The target is the protein ApaG from Bdellovibrionota.

Target sequence: MTAQKDKQLDTCEEERRIPSYSETTNGIKVSVYPEYLEEQSDPFNSIFSFSYTVWIENQGSESVQLLGRHWLVCSGGEDFTEVKGEGVVGEQPIIGPGEHFNYSSGASIKDPVGSMYGSYTLIDSGGEIFEVEIPEFDLISNTMIH

Starting binder sequence: GKRSKHILVVSKGFEFALPVEGEDMELDLDKISEEELKEMIEEADEEIRPYLEVALRFKRAFNQ

Structure prediction before any mutation:
């Protein structure tokens, strides 16, 4: 962080510390901040729970609307869970130029480590449907780190 | 790899995916009481029960 740094270092104190989970597609920046949820985990039963906070920033000049999400949640082995549907957290937000939308959601995996990735489906003001990438991020439980 | 099914636990402003065997399902915490969820836990297959117990932890935490 410095006074002359561009937007990626100055816009949010959280981005100063972590910003390795970010992707920009067609001017739409998606940033993800995962967290292990110890109190909602049950390692004895192979349940490792995580939340993730997502920031979706419209760096373009036209409004977009989030229509759908497609997530792949990968446990450390070969198993994965696919979640696909309309909206996020019951909403299809319209994100204007220079605006952002953020929400939190979560998933459990069967191993103490795994990863997630996916895409959002958006529509622009001209009616064009397009996808933006969700950066792949690691799910690493505290039981692995201790 | 193998595709797992899931329980999508939802509430206003909240989503959480729990991987299970069986079929995809949705569990709306705003439409089910704690007592109804406890009954589901009592009747659940052994493989699903721990995931419903996690859902109960979410419901209790959300009500705080």
């Amino acid at each position: 962080m410095t006074a002359q740094k561009d937007k990626q270092l100055d816009t949010c104190e959280e981005e100063r510390r972590i910003p390795s989970y970010s992707e920009t597609t067609n001017g739409i920046k998606v940033s993800v901040y995962p967290e292990y949820l110890e109190e909602q985990s049950d390692p004895f039963n192979s349940i490792f729970s995580f939340s993730y906070t997502v920031w979706i920033e419209n760096q373009g000049s036209e409004s977009v609307q989030l229509l759908g999400r497609h997530w792949l949640v990968c446990s450390g082995g070969e198993d994965f869970t696919e979640v696909k549907g309309e909206g996020v957290v019951g909403e299809q937000p319209i994100i204007g130029p220079g605006e952002h939308f953020n929400y939190s959601s979560g998933a459990s995996i069967k191993d103490p480590v795994g990863s997630m990735y996916g895409s959002y489906t958006l529509i622009d003001s001209g009616g064009e449907i397009f996808e933006v990438e969700i950066p792949e991020f690691d799910l690493i439980s505290n039981t692995m780190i201790h | 790899g193998k595709r797992s099914k899931h329980i999508l636990v939802v509430s206003k402003g909240f989503e959480f995916a729990l991987p299970v065997e069986g079929e995809d399902m949705e569990l709306d915490l705003d439409k089910i009481s704690e007592e109804e969820l406890k009954e589901m836990i009592e009747e659940a297959d052994e493989e699903i029960r721990p995931y419903l117990e996690v859902a109960l932890r979410f419901k209790r935490a959300f009500n705080q």

All structures and outcomes here are computed predictions, and none has been measured in an assay.

The first mutant of the starting binder is Ser4Leu/Ala17Val/Leu18Phe. Ser4, in the N-terminal loop, pairs its backbone with target Phe80. In the second strand, Ala17 pairs with target Gly106 and Ser108 and touches Ala107, while Leu18 grazes Ser108. The variant is predicted to gain affinity and becomes the baseline. Leu4 adds contact with target Asp79 and Lys110, Val17 reaches Val83, and Phe18 rests against Ser108. The larger hydrophobic side chains probably bury more surface, though their contributions cannot be separated.

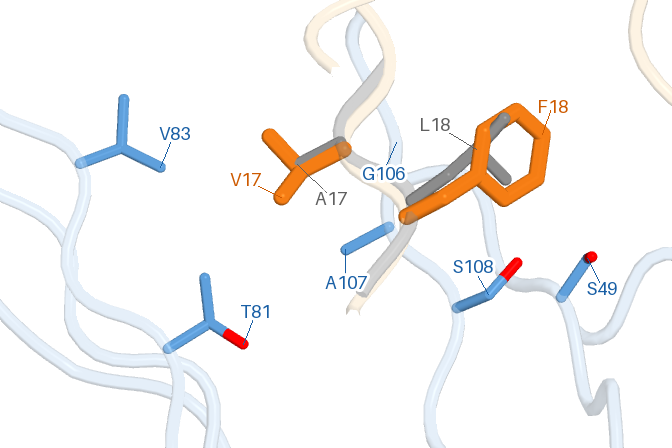
Ala17Val and Leu18Phe near target Val83, Ala107 and Ser108, with old side chains gray, new ones orange and target residues blue. Dashes in these pictures mark polar contacts in a single prediction; the discussion ignores those that don't recur across predictions.

Phe16Lys/Pro19Asn/Tyr51His replaces binder residues that lie against target Ser49 and Gly106 to Ser108 (Phe16), Ser108 and Lys110 (Pro19), and Ile47 (Tyr51). Relative to the baseline, it is predicted to bind far worse. No reliable complex emerges, so the loss of nonpolar packing is only a plausible cause.

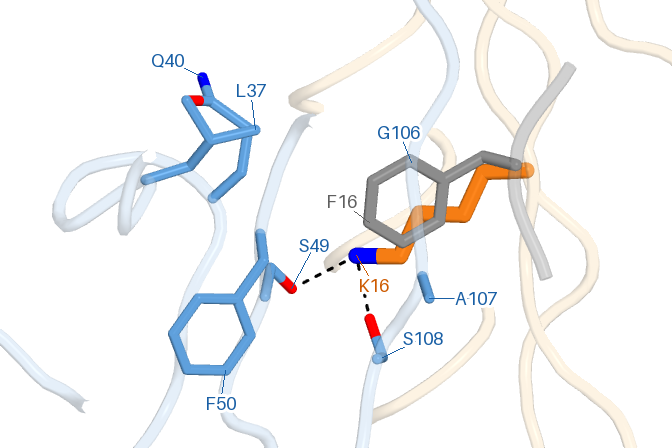
Phe16Lys with target Ser49, Phe50 and Gly106 to Ser108.

Phe14Ile/Pro19Tyr alters the second strand, where Phe14 brushes target Val89 and Pro19 meets Ser108 and Lys110. Following these swaps, predicted binding is sharply reduced. The binder cannot be placed with confidence. Tyrosine may be too bulky for the proline's site, but either swap could be responsible.

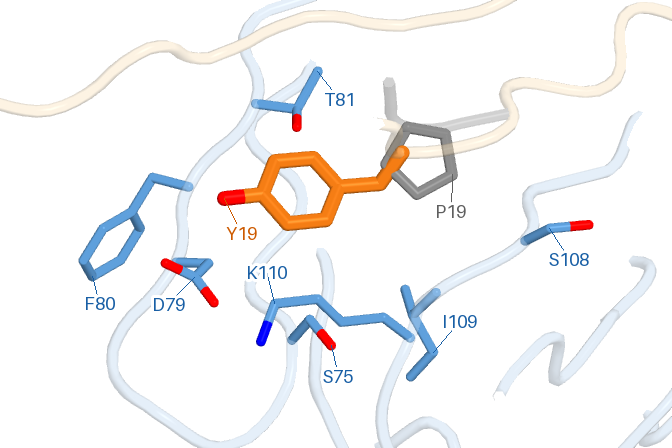
Pro19Tyr with target Thr81, Ser108 and Lys110.

Glu15Asp shortens a strand residue that forms a salt bridge with target Arg69 and hydrogen-bonds through its backbone to Ser105 and Gly106. The swap makes predicted binding essentially no different, and Glu15 stays. Aspartate preserves these interactions and touches target Val89, suggesting that either acid can reach the arginine.

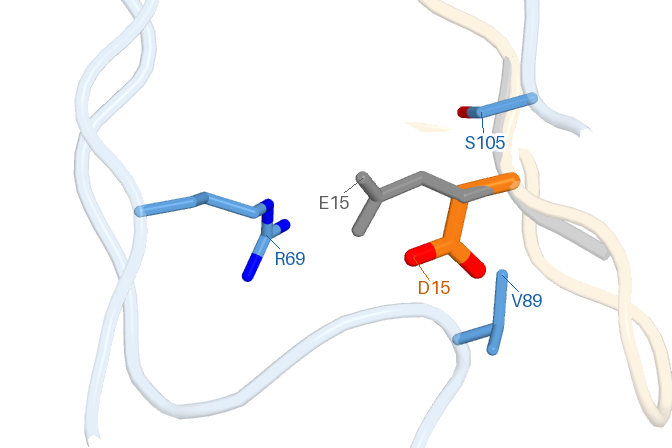
Glu15Asp with target Arg69, Val89 and Ser105.

In Arg3Asn/Phe14Glu/Val17Met, the outgoing Arg3 lies against target Phe80 and forms a salt bridge with Glu82, Phe14 skims Val89, and Val17 contacts Val83 and Ala107. This mutant is expected to lose much of its affinity. Its position on the target is uncertain, although the missing arginine and the longer side chain at 17 are both possible causes.

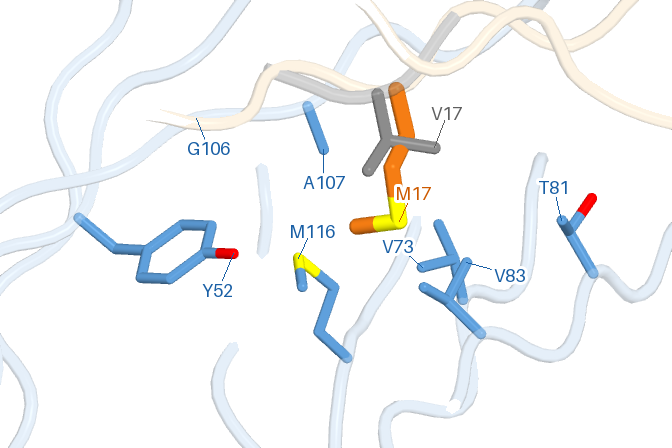
Val17Met with target Val73, Val83 and Ala107.

Lys5Ser/Asp24Gly changes a first-strand residue that only grazes target Thr81 and a loop residue with no lasting target contact. Relative to the baseline, it is predicted to bind better, and both swaps are carried forward. The new residues add no contacts, and binder Glu21 now sits near the like charge of target Asp79, so the contacts do not explain the gain.

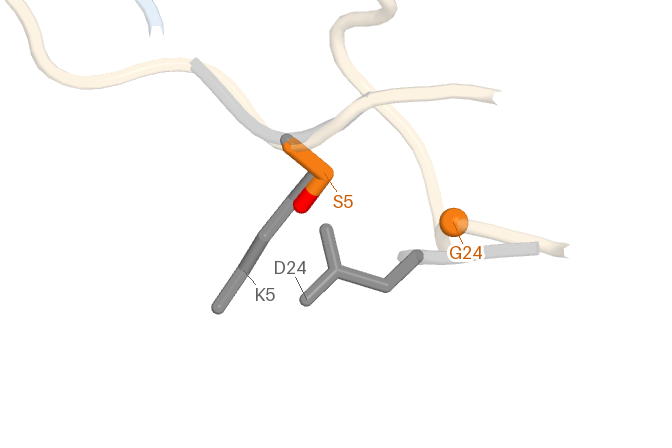
Lys5Ser and Asp24Gly, with no target residue near enough to draw.

Arg3Ile/Phe14Val/Glu21Met removes the arginine at target Phe80 and Glu82, the ring that brushes Val89 and Ser104, and the loop acid near Asp79. Following these swaps, modelled binding falls steeply. Ile3 still meets target Phe80, Val14 remains peripheral, and Met21 makes no stable contact. Losing the salt bridge to Glu82 may outweigh any relief of repulsion.

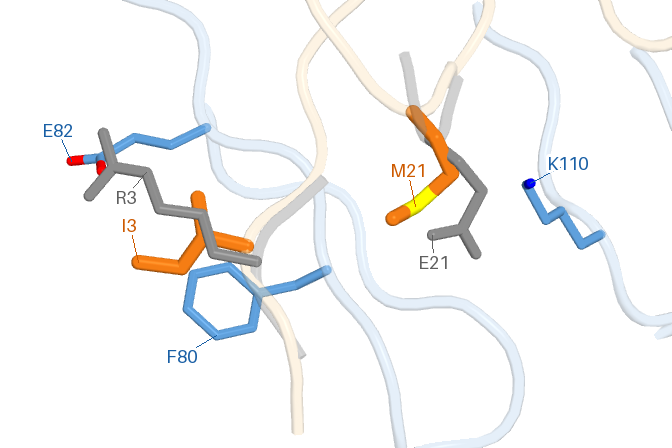
Arg3Ile and Glu21Met with target Phe80, Glu82 and Lys110.

Val17Gly/Tyr51Ile/Phe58Ser removes the valine from target Val83 and Ala107, along with second-helix rings that cover Ile47 (Tyr51) and Leu37 and Gln40 (Phe58). The combination makes predicted binding much weaker. Gly17 keeps only its backbone pairing, Ile51 hardly reaches target Ile47, and Ser58 hydrogen-bonds to Gln40. Small packing gains elsewhere apparently cannot replace the lost hydrophobic contact.

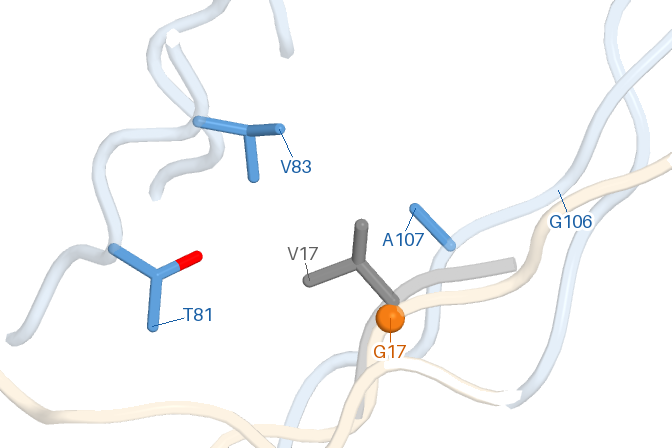
Val17Gly with target Val83, Gly106 and Ala107.

Phe14Asp/Val17Gly changes the ring near target Val89 and Ser104 and the valine against Val83 and Ala107. The variant is predicted to lose affinity heavily. The binder adopts a different pose in which neither new residue holds the target. Both are poor strand formers, which may undermine the backbone pairing.

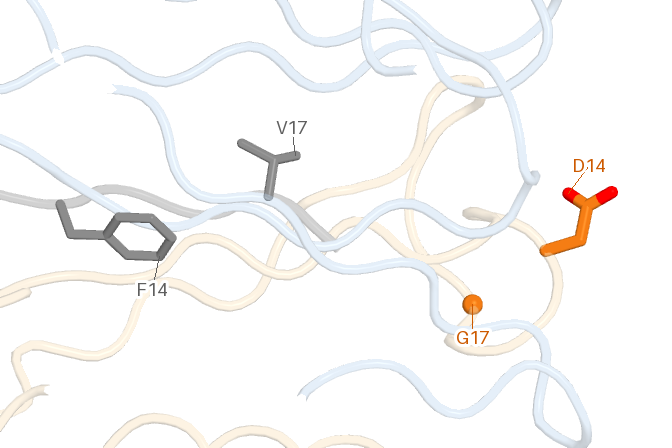
Val17Gly and Phe14Asp, with the old binder laid onto the new pose and no target residue near enough to draw.

Arg57Lys affects a second-helix residue that hydrogen-bonds to the backbone of target Glu39 and Ser41. Relative to the baseline, it is expected to bind about the same, and it is not kept. Lysine retains only the bond to Glu39, so the bond to Ser41 appears dispensable.

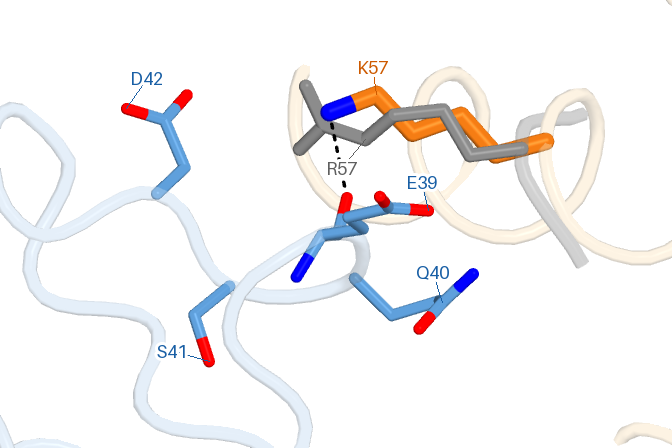
Arg57Lys with target Glu39 to Asp42.

Glu15Pro replaces the binder's link to target Arg69, which also touches Val89 and bonds through its backbone to Ser105 and Gly106. Following this swap, predicted binding is greatly reduced, and no dependable binding mode is found. Proline lacks both the charge and the backbone NH, so it probably breaks the salt bridge and strand pairing that aspartate preserves.

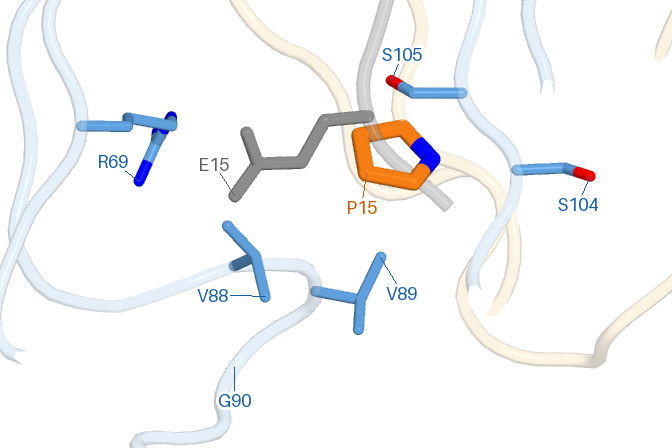
Glu15Pro with target Arg69, Val89 and Ser105.

Glu47Gln/Arg57Gly changes a loop residue that skims target Lys110 and the arginine bonded to Glu39 and Ser41. The pair makes computed binding no different to speak of, and the baseline stands. Gln47 stays marginal, Gly57 leaves the target, and binder Leu4 and Val54 lose some packing. The arginine's hydrogen bonds seem to add little, perhaps because water can replace them.

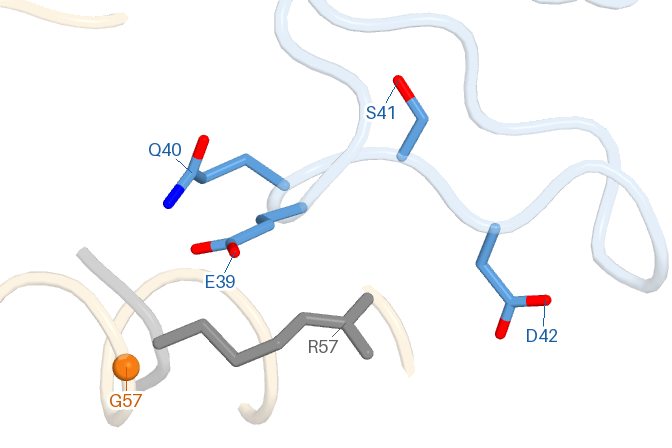
Arg57Gly with target Glu39 to Asp42.

Glu15Lys/Phe16Tyr/Val17Ala rewrites the strand segment that engages target Arg69, Ser49, Val83 and Gly106 to Ser108. This mutant is expected to lose a great deal of affinity. No trustworthy pose results. A lysine facing target Arg69 should be repelled, but the added hydroxyl at 16 and smaller side chain at 17 may also contribute.

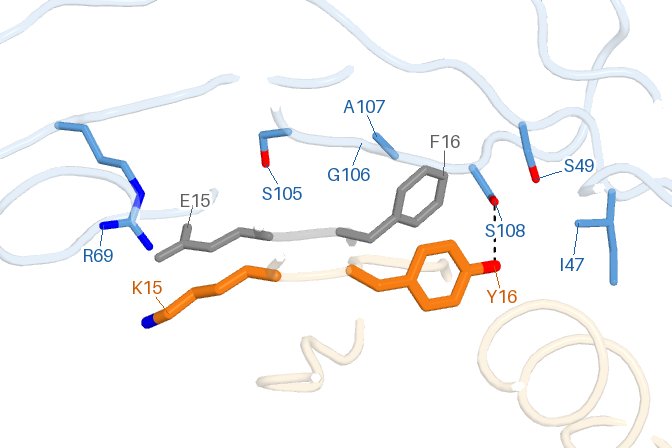
Phe16Tyr and Glu15Lys with target Ser49, Arg69 and Ser108.

Phe16His exchanges the ring lying against target Ser49 and Gly106 to Ser108. Relative to the baseline, it is predicted to bind better, and it becomes the new baseline. His16 gives up Ser49 but still covers Gly106 and Ala107, and it hydrogen-bonds to the Ser108 side chain and the backbone of Ala107 and Ser108. Binder Glu21 also gains a salt bridge with target Lys110, and binder Phe18 reaches target Ile47. A compact polar ring seems to suit this patch of exposed backbone and serine.

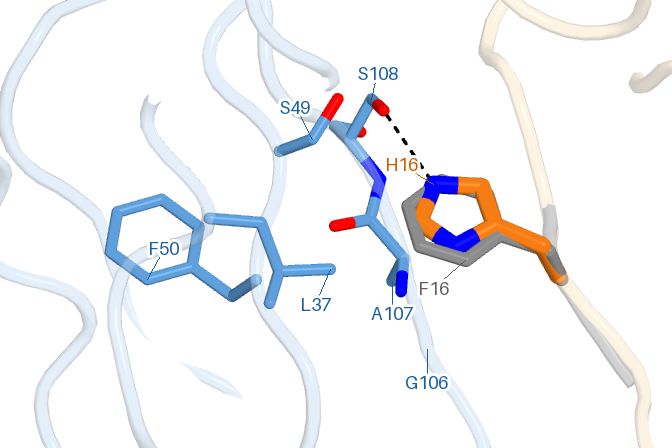
Phe16His with target Ser49 and Gly106 to Ser108.

Arg3Pro/Leu4Asn/Pro19Leu alters residues that contact target Phe80 and Glu82 (Arg3), Asp79, Phe80 and Lys110 (Leu4), and Ser108 and Lys110 (Pro19). Following these swaps, predicted binding drops sharply. Pro3 and Asn4 disengage, binder Lys2 loses its backbone pairing with target Glu78 and Phe80, and Leu19 meets target Thr81 instead. Release of the N-terminal loop is a likely cause.

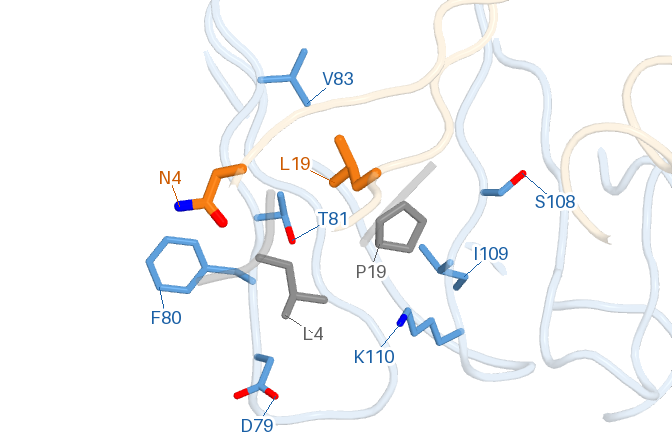
Pro19Leu and Leu4Asn with target Phe80, Thr81 and Lys110.

Arg3Ile/Leu4Ala/His16Phe changes the same loop pair at target Asp79, Phe80, Glu82 and Lys110, plus the histidine bonded to Ala107 and Ser108. These swaps make modelled binding far weaker. Ile3 only brushes target Phe80, Ala4 loses contact, and Phe16 regains Ser49 without the histidine's hydrogen bonds. Losses at both sites probably add up.

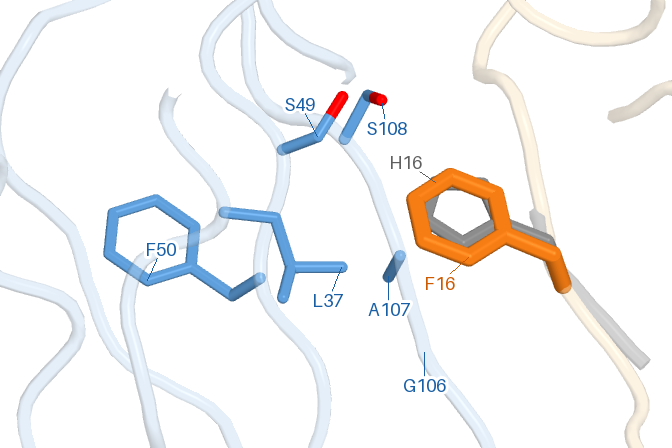
His16Phe with target Ser49 and Gly106 to Ser108.

Leu4His/Val17Met/Phe58Leu replaces residues at target Asp79, Phe80 and Lys110 (Leu4), Val83 and Ala107 (Val17), and Leu37 and Gln40 (Phe58). The variant is predicted to lose substantial affinity. His4 drops the Lys110 contact and the backbone pairing with Phe80, and Leu58 no longer reaches Leu37. Met17 extends to target Trp71 and Val73, but this either fails to compensate or crowds the site.

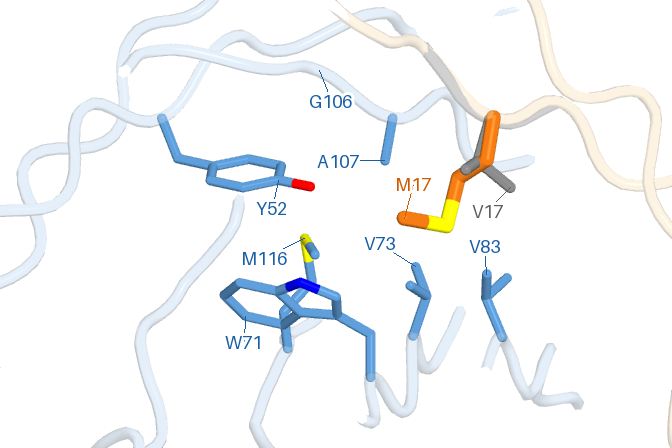
Val17Met with target Trp71, Val73, Val83 and Ala107.

Leu4Ala/His16Phe/Val17Ala removes the leucine beside target Asp79 and Lys110, the histidine bonded to Ala107 and Ser108, and the valine against Val83. Relative to the baseline, it is expected to bind much worse. Ala4 shifts to target Thr81, Phe16 packs without hydrogen bonding, and Ala17 keeps only backbone pairing. Binder Lys2 and Glu21 also lose their partners, suggesting a broadly loosened interface.

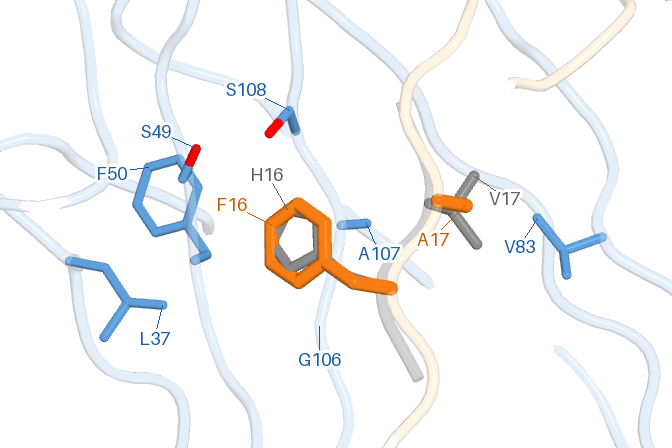
His16Phe and Val17Ala with target Val83 and Gly106 to Ser108.

The best design carries Ser4Leu/Lys5Ser/Phe16His/Ala17Val/Leu18Phe/Asp24Gly. It has a confidently modelled interface and is predicted to bind far better than the starting binder.

Final binder sequence: GKRLSHILVVSKGFEHVFPVEGEGMELDLDKISEEELKEMIEEADEEIRPYLEVALRFKRAFNQ

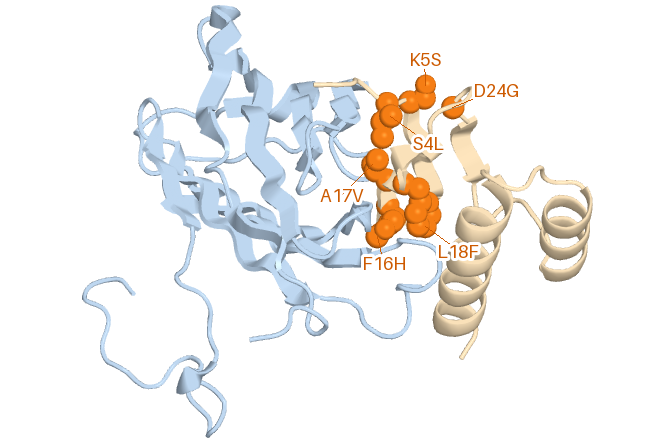
The final complex, with the target pale blue, the binder pale orange and side chains that differ from the start as orange spheres.

The predictions favor a binder that pairs a strand with target Gly106 to Ser108 and holds its N-terminal loop along target Glu78 to Phe80. The clearest preferences are an acid of either length at binder position 15, facing target Arg69, and histidine over phenylalanine at 16, bonding to target Ala107 and Ser108.

Other preferences rest on combined swaps and are less certain. They include valine at 17 against target Val83, phenylalanine at 18 against Ile47 and Ser108, and proline at 19 beside Lys110. In the loop, arginine at 3 suits target Glu82, and leucine at 4 suits the surface by Asp79 and Lys110. On the helix, aromatic rings at 51 and 58 cover target Ile47 and Leu37, while position 57 appears tolerant.

The predictions argue against proline at 15 and, more tentatively, against lysine at 15 or 16, tyrosine at 16, and glycine, alanine or methionine at 17. Every mutant that replaces Arg3, Leu4, Phe14 or Pro19 is also predicted to bind far worse, though always alongside other swaps.